# Side-chain replacements in a nanobody against an LTD domain-containing protein

The site on this LTD domain-containing protein from Verrucomicrobiota poses a mixed chemical problem. Its loops present glycines, which offer a partner little but backbone, alongside histidines and a lysine, which invite polar or charged groups. Its strands present tyrosines, a phenylalanine and an isoleucine. A binder has to cover this nonpolar surface without leaving the nearby polar groups buried and unpaired.

Target sequence: MRIEIRSVHHRGKHGKEYVSLKANADCDAGAYILADSTCRSDGEITGSLRRTFWLPSKRIAKGDYIHVYTSGGANTSFTNRSRTSTHIVYWGLPDAIWKDDSSCAVLFDIGAWQYCPVQMPSLGAPLLT

Starting nanobody (VHH) sequence: QVQLVESGGGLVQAGGSLRLSCAASGITVRLSVMAWYRQDPGKQRALVARIFPDGSIKYDDSVKGRFTISRDNAKNTVHLQMNSLKPEDTAVYYCNAWSPRTDKDYWGQGTQVTVSS

Folding the sequences together gives this model.
């Protein structure tokens, strides 16, 4: 993984809570999914993934931070005290989620993905019989 | 240097209206959590209304339908339209801003609202 979870800040406070991530190498934020789950003190994930956020594709430099706010807003960035960039990213949820002491953030590095549209072929397509 | 400067307070008859304004400098209103708080004598400050960066709004139940928070991102200002004022709305009103950039709360000096019966 080229991005690590640093900490969760202001948990339970809508509009203020965020997960701080740090890039240890140049990467694309879009290669990562952040999720809300339940874990024990030994680090075992004991709940299903409740909510997931696929980070938007953006070039992230080594030493940059990504602050993922659970609330909504316009994504932005600024130069931080360490003279790297802090990227502000919004999940867009209607309320705070990091409320329980057993709550944990889980970060996934996406190796590959694929998709399938759920719509049926249109009736205008030739019928094969 | 973050500054929040409130204006628009004063004395008004019950049933009247006031419009509070908060001019912000050193902080970008569009990117901040902006709020109005009130303080009654001998009590702690209480939330009246909050507007989030995505434009969503939360009101205290006592002011719903009477007060409207709004912002003007171009002028970097936040407003509180106070309609159908009651004597119990009498308080000092404070502008509050929370910036994700600095991870800090900022406060104005307050403006007095007095509603006479």
């Amino acid at each position: 993984m080229r991005i690590e979870i640093r900490s969760v800040h202001h948990r339970g406070k809508h509009g203020k809570e965020y997960v701080s991530l740090k890039a240890n190498a140049d990467c694309d934020a879009g290669a990562y999914i952040l999720a809300d789950s339940t874990c024990r003190s030994d680090g075992e994930i004991t709940g299903s993934l409740r909510r997931t956020f696929w980070l938007p594709s953006k070039r992230i430099a080594k030493g940059d931070y990504i602050h993922v706010y659970t609330s909504g807003g316009a994504n932005t960035s600024f130069t931080n005290r360490s003279r790297t960039s802090t990227h502000i990213v919004y999940w867009g949820l209607p309320d705070a989620i990091w409320k329980d002491d057993s709550s944990c953030a889980v970060l996934f590095d996406i190796g590959a993905w694929q998709y399938c549209p759920v719509q049926m072929p249109s009736l205008g397509a030739p019928l094969l019989t | 240097q973050v500054q929040l400067v409130e204006s628009g307070g004063g004395l008004v008859q019950a049933g009247g209206s006031l419009r509070l304004s908060c001019a912000a400098s050193g902080i970008t209103v569009r990117l901040s959590v902006m709020a109005w708080y009130r303080q009654d004598p001998g009590k702690q400050r209480a939330l009246v209304a909050r507007i989030f960066p995505d434009g969503s709004i939360k009101y205290d139940d006592s002011v719903k339908g009477r007060f409207t928070i709004s912002r003007d991102n171009a002028k970097n200002t936040v407003h509180l339209q106070m309609n159908s004022l009651k004597p119990e709305d009498t308080a000092v009103y404070y502008c509050n801003a929370w910036s994700p950039r600095t991870d800090k709360d900022y406060w104005g000096q307050g403006t007095q609202v007095t509603v006479s019966s």

All structures and outcomes described here are computed predictions, untested by experiment. Residues are numbered sequentially along each chain, not by an antibody scheme.

In the starting binder, Leu31 and Val33 of CDR1 rest on target Thr76 and Gly15, respectively. In CDR2, Phe52 covers target His14 and Gly15, and Asp54 lies against target Gly72. In CDR3, Trp98 meets target Lys16 and Tyr69, Pro100 also meets Tyr69, and Arg101 lies on target Phe78. The same loop supplies a hydrogen bond from Asp103 to target His10 and a salt bridge from Asp105 to target Lys16. Every replacement is made in the binder, and each design is built from and compared with the best so far, called the parent.

(1) With Asp54 to Ile and Asp103 to Met, the design is predicted to bind far more weakly than the parent. In the parent, Asp54 touches target Gly72 and Asp103 hydrogen-bonds to target His10. Both carboxylates become nonpolar groups, and methionine is a poor substitute in such a bond. The design has no reliable modelled placement, so its new contacts are unknown, and either replacement could be responsible.

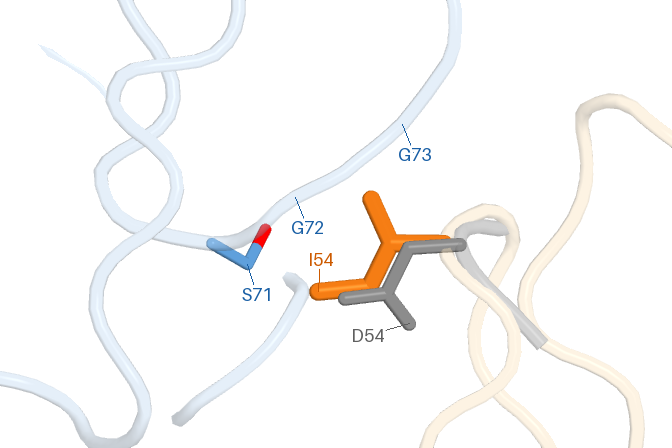
Asp54 to Ile, overlaid on the parent's pose, with the old side chain in gray, the new one in orange and target Ser71, Gly72 and Gly73 in blue. In every panel, a dashed line is a polar contact in that particular model; the text counts only contacts that most of the models share.

(2) Val33 to Ser with Asp54 to Tyr, set against the parent, leaves the parent with a large advantage in predicted binding. Val33 and Asp54 originally sit against target Gly15 and Gly72, and no dependable complex emerges after the change. Serine offers less nonpolar surface to one glycine, while tyrosine may be too bulky to lie beside the other.

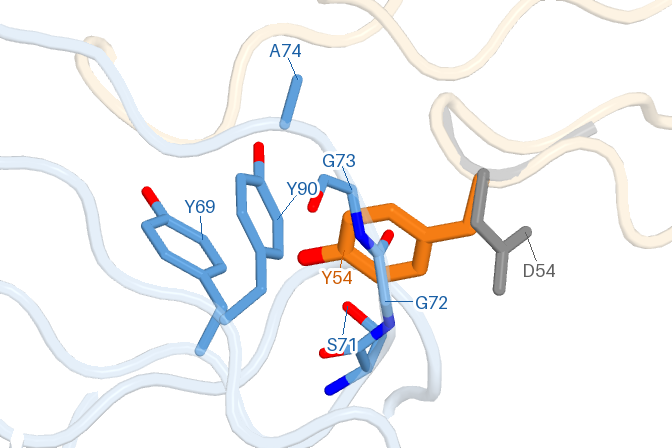
Asp54 to Tyr, overlaid on the parent's pose, near target Tyr69, Gly72, Gly73 and Tyr90.

(3) Introducing Arg30 to Leu and Asp103 to His sharply lowers the predicted affinity. Arg30 in CDR1 only grazes target Ala74 in the parent, whereas Asp103 both touches and hydrogen-bonds to target His10. The design cannot be placed with confidence. Loss of the carboxylate seems the likelier cause, although removal of the arginine may also matter.

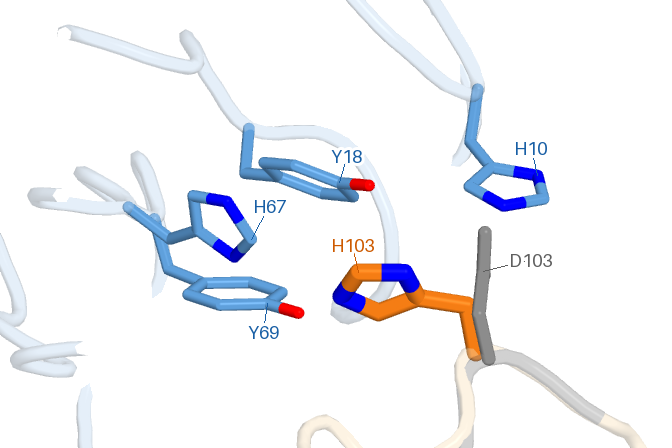
Asp103 to His, with target His10, Tyr18, His67 and Tyr69.

(4) The design carrying Arg101 to Lys and Asp105 to Gln is expected to bind much more weakly than the parent. Lysine keeps the charge and long chain of the residue lying on target Phe78, but neutral glutamine cannot reproduce the salt bridge to target Lys16. That missing charge pair is a plausible explanation, though the new geometry is too uncertain to confirm it.

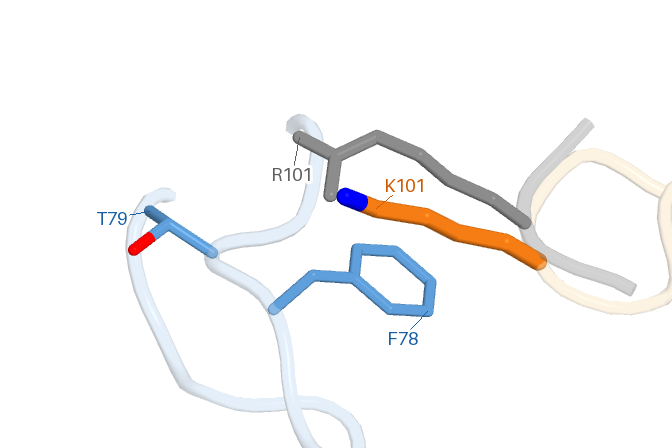
Arg101 to Lys, overlaid on the parent's pose, beside target Phe78 and Thr79.

(5) Val29 to Ile with Arg101 to Gln, compared with the parent, gives roughly a tie in predicted binding. Position 29 in CDR1 makes no persistent target contact with either side chain. Gln101 lies on target Phe78 as the arginine does, suggesting that this contact does not need a positive charge. The starting design remains the parent.

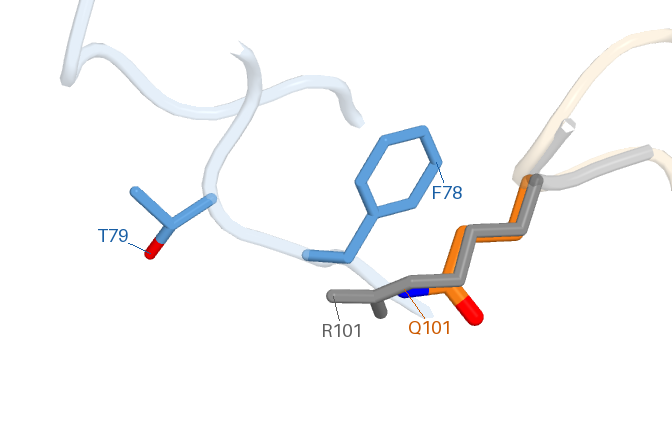
Arg101 to Gln, beside target Phe78 and Thr79.

(6) Introducing Arg101 to Gln and Lys104 to Arg raises the predicted affinity. Gln101 again keeps the contact with target Phe78, and position 104 in CDR3 has no lasting target contact before or after, so the contacts do not explain the gain. Comparison with design 5 hints at a role for Arg104, but the two also differ at position 29. Both replacements are carried forward in the new parent.

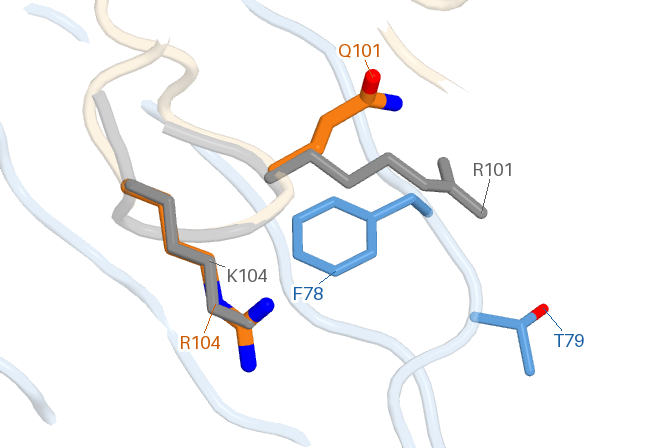
Arg101 to Gln and Lys104 to Arg, with target Phe78 and Thr79.

(7) With Phe52 to Val and Pro100 to Ala, modelled binding is far weaker than the parent's. In the parent, Phe52 covers target His14 and Gly15, and Pro100 fits against target Tyr69 and Ile88. Both replacements remove nonpolar surface, and alanine also releases the constraint that proline places on the CDR3 backbone. Any of these effects could explain why no convincing binding mode is found.

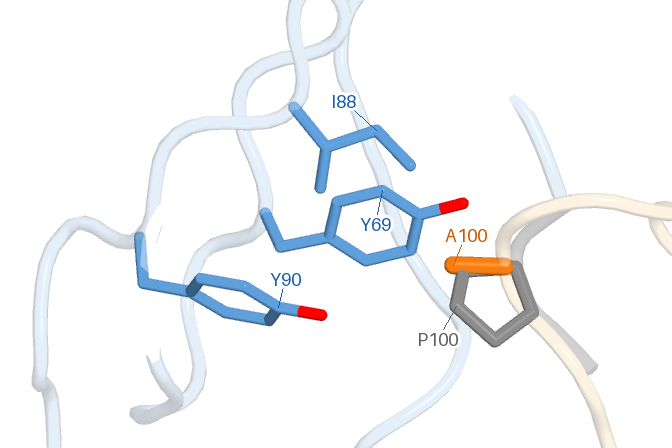
Pro100 to Ala, with target Tyr69, Ile88 and Tyr90.

(8) For Asp54 to Asn with Asp103 to Trp, predicted binding strongly favors the parent. Asparagine keeps the shape of the side chain next to target Gly72 but removes its charge. Tryptophan puts a large ring where a small carboxylate bonds to target His10, possibly crowding the site. This is the more drastic change, but the uncertain complex leaves both under suspicion.

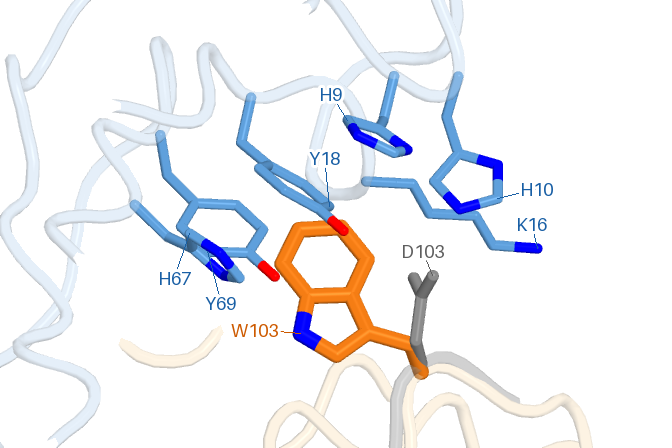
Asp103 to Trp, overlaid on the parent's pose, near target His10, Lys16, Tyr18 and Tyr69.

(9) Introducing Asp54 to Ile and Pro100 to Leu greatly lowers the computed affinity. The parent's contacts here are with target Gly72 and with target Tyr69 and Ile88, and none can be reliably assigned afterwards. Leucine is chemically suited to the latter patch, but it may not reproduce the compact turn that proline makes.

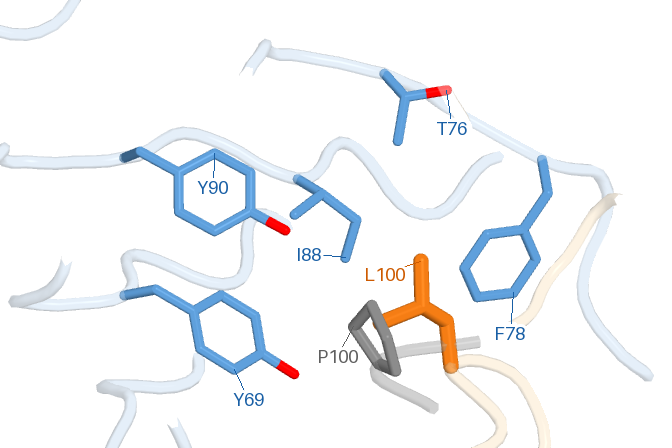
Pro100 to Leu, with target Tyr69, Phe78, Ile88 and Tyr90.

(10) The design with Pro100 to Phe and Asp105 to Glu is predicted to bind far more weakly than the parent. Phenylalanine needs more room than proline at target Tyr69 and Ile88. Glutamate retains the charge that pairs with target Lys16 but holds it one methylene farther out. With no trustworthy model of the complex, a mismatch of shape at either position remains an inference.

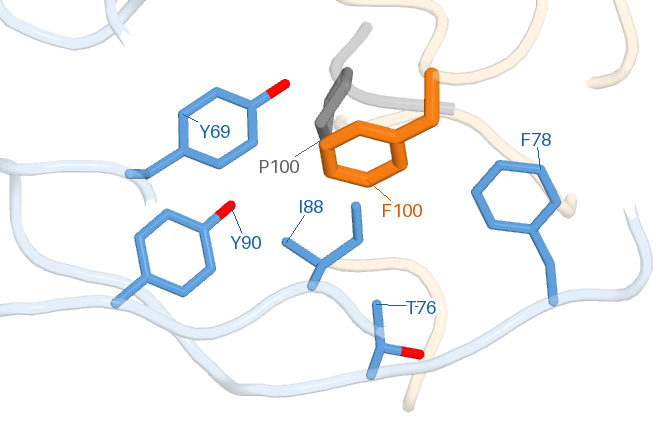
Pro100 to Phe, with target Tyr69, Phe78, Ile88 and Tyr90.

(11) Ser32 to Asn with Trp98 to Phe, set against the parent, gives the parent the advantage in predicted binding. Position 32 in CDR1 has no consistent target contact in either form. Trp98 spans target Lys16 and Tyr69, whereas the smaller Phe98 retains only Lys16. The shorter reach of the ring probably contributes to the loss.

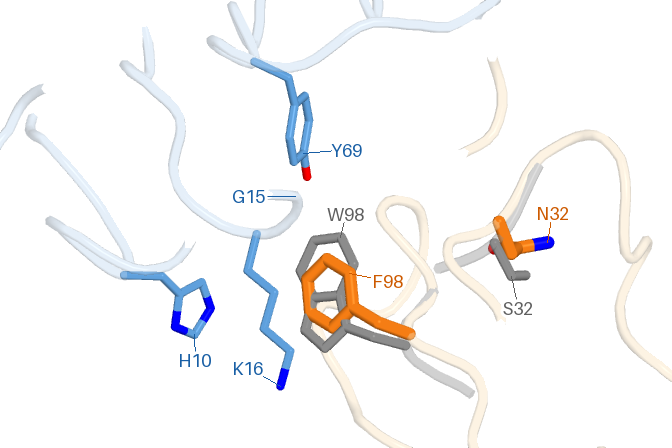
Trp98 to Phe and Ser32 to Asn, with target His10, Gly15, Lys16 and Tyr69.

(12) Introducing Asp54 to Tyr and Trp98 to Asp lowers the expected affinity by a wide margin. A bulky ring replaces the small residue beside target Gly72, and a short acid replaces the ring that covers target Lys16 and Tyr69. The binder finds no well-defined position, perhaps through crowding at one site and lost packing at the other.

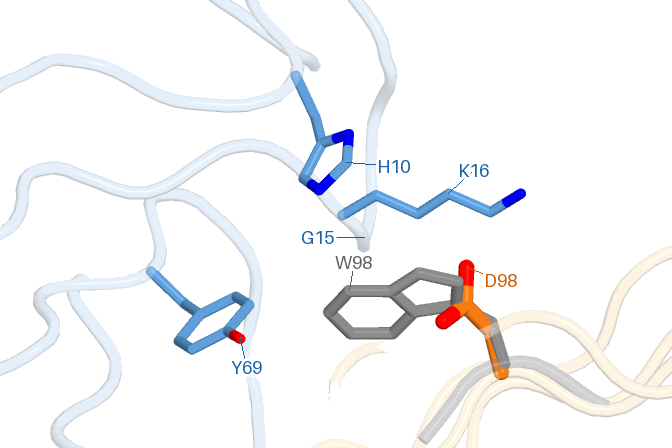
Trp98 to Asp, overlaid on the parent's pose, with target His10, Gly15, Lys16 and Tyr69.

(13) With Pro53 to Gly and Ser56 to Asn, both in CDR2, the design is predicted to bind more tightly than the parent. Position 53 still only brushes target Gly72 and Gly73, trading a faint contact with target Tyr90 for one with Ala74, and position 56 stays without a regular partner. Elsewhere, binder Phe52 gains target Ser71, and binder Trp98 gains target His10 while losing Tyr69. A more flexible CDR2 may let the interface settle differently, but neither replacement is tested alone. Both pass into the new parent.

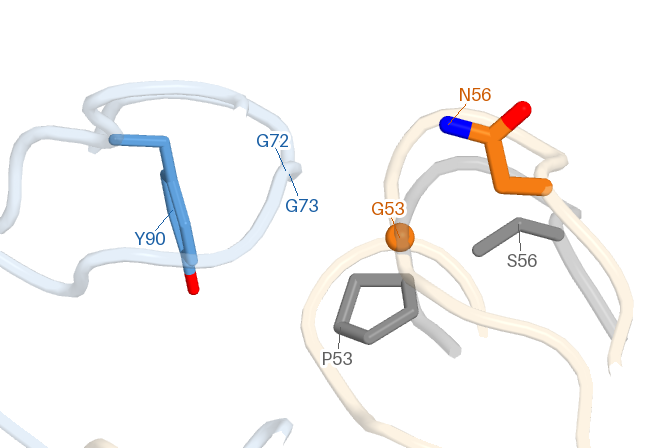
Pro53 to Gly and Ser56 to Asn, with target Gly72, Gly73 and Tyr90.

(14) Phe52 to His with Asp103 to Asn leaves the parent far ahead in predicted binding. The parent's Phe52 lies on target His14, Gly15 and Ser71, and its Asp103 bonds to target His10 and touches Tyr18. The replacements roughly preserve shape, yet no credible complex results. This suggests that the nonpolar ring, the negative charge or both matter beyond filling space.

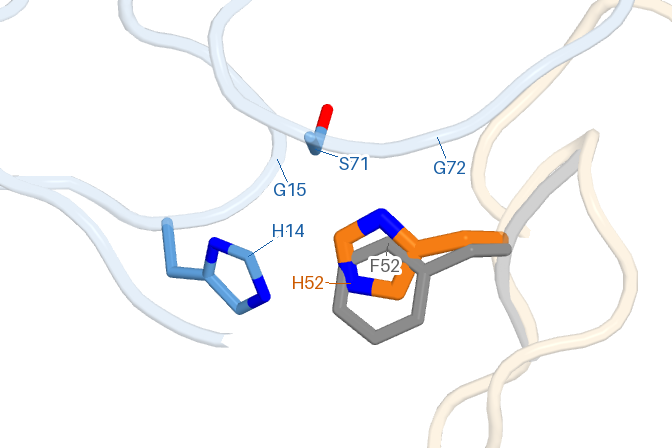
Phe52 to His, overlaid on the parent's pose, with target His14, Gly15, Ser71 and Gly72.

(15) Introducing Gly53 to Ala and Trp98 to Tyr raises the predicted affinity. Tyr98 gives up the tryptophan's contact with target His10, keeps Lys16, and both rests against and hydrogen-bonds to target Tyr69. Its hydroxyl, absent from the phenylalanine of design 11, plausibly helps. Ala53 remains peripheral, skimming target Gly72, Gly73 and Tyr90, but neighboring Asp54 gains a backbone-to-backbone hydrogen bond with target Gly72, while binder Phe52 loses target Ser71. The gain could arise in either loop, and this design becomes the parent.

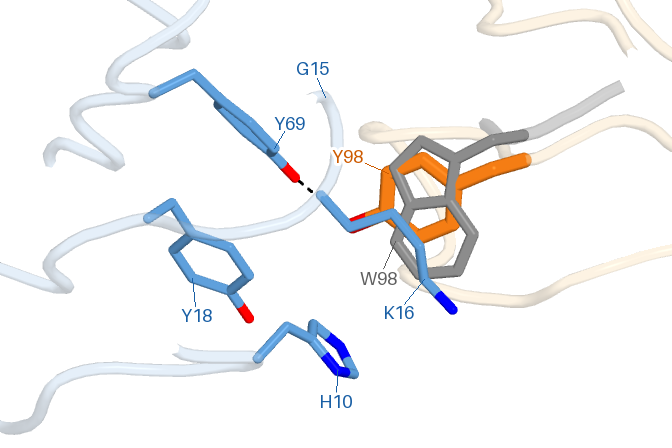
Trp98 to Tyr, with target His10, Lys16, Tyr18 and Tyr69.

(16) The design with Leu31 to Ile and Tyr98 to Asp is predicted to bind far more weakly than the parent. Leu31 only grazes target Tyr90 in the parent, whereas Ile31 rests on target Thr76. Asp98 forms a salt bridge with target Lys16, and binder Pro100 gains target Ile88, but position 98 loses its packing and hydrogen bond with target Tyr69. The new contacts apparently fail to compensate, perhaps because a carboxylate is costly to desolvate and the lysine already pairs with binder Asp105.

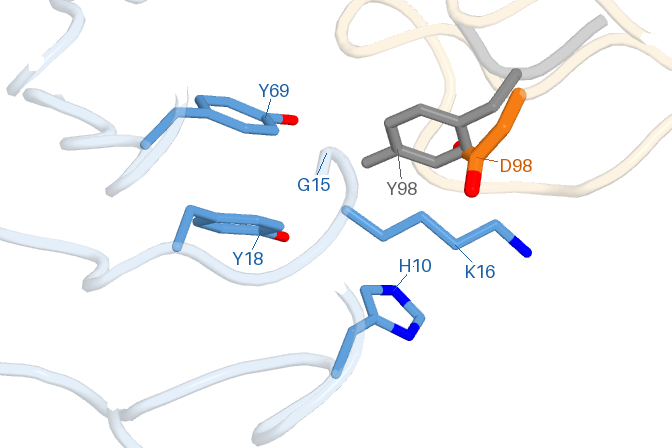
Tyr98 to Asp, with target His10, Lys16, Tyr18 and Tyr69.

Design 15 is the best overall, with a confidently modelled interface and far better predicted binding than the start. Its net replacements are Pro53 to Ala, Ser56 to Asn, Trp98 to Tyr, Arg101 to Gln and Lys104 to Arg.

Final sequence: QVQLVESGGGLVQAGGSLRLSCAASGITVRLSVMAWYRQDPGKQRALVARIFADGNIKYDDSVKGRFTISRDNAKNTVHLQMNSLKPEDTAVYYCNAYSPQTDRDYWGQGTQVTVSS

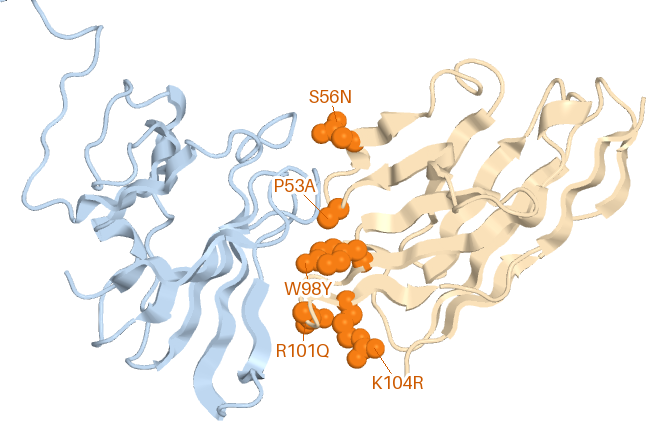
The whole final complex, with the target in pale blue, the binder in pale orange and the side chains that differ from the start as orange spheres.

Because every design changes two residues, preferences at single positions are inferred. In CDR3, the predictions favor an aromatic residue at 98, preferably tyrosine, which lies on target Lys16 and hydrogen-bonds to target Tyr69. They also favor compact Pro100 against that same tyrosine and two short acids, Asp103 for target His10 and Tyr18 and Asp105 for target Lys16. Against the glycine-bearing loops, they favor nonpolar Val33 and Phe52 over target Gly15, with the ring also covering His14, and small Asp54 beside target Gly72.

There is more freedom at binder position 101, where glutamine or arginine can lie on target Phe78, and at peripheral positions 53, 56 and 104. The predictions argue against neutralizing or enlarging the interface aspartates, replacing Pro100, making residues 33 or 52 smaller or more polar, and trading the ring at 98 for an acid, even one that adds a salt bridge.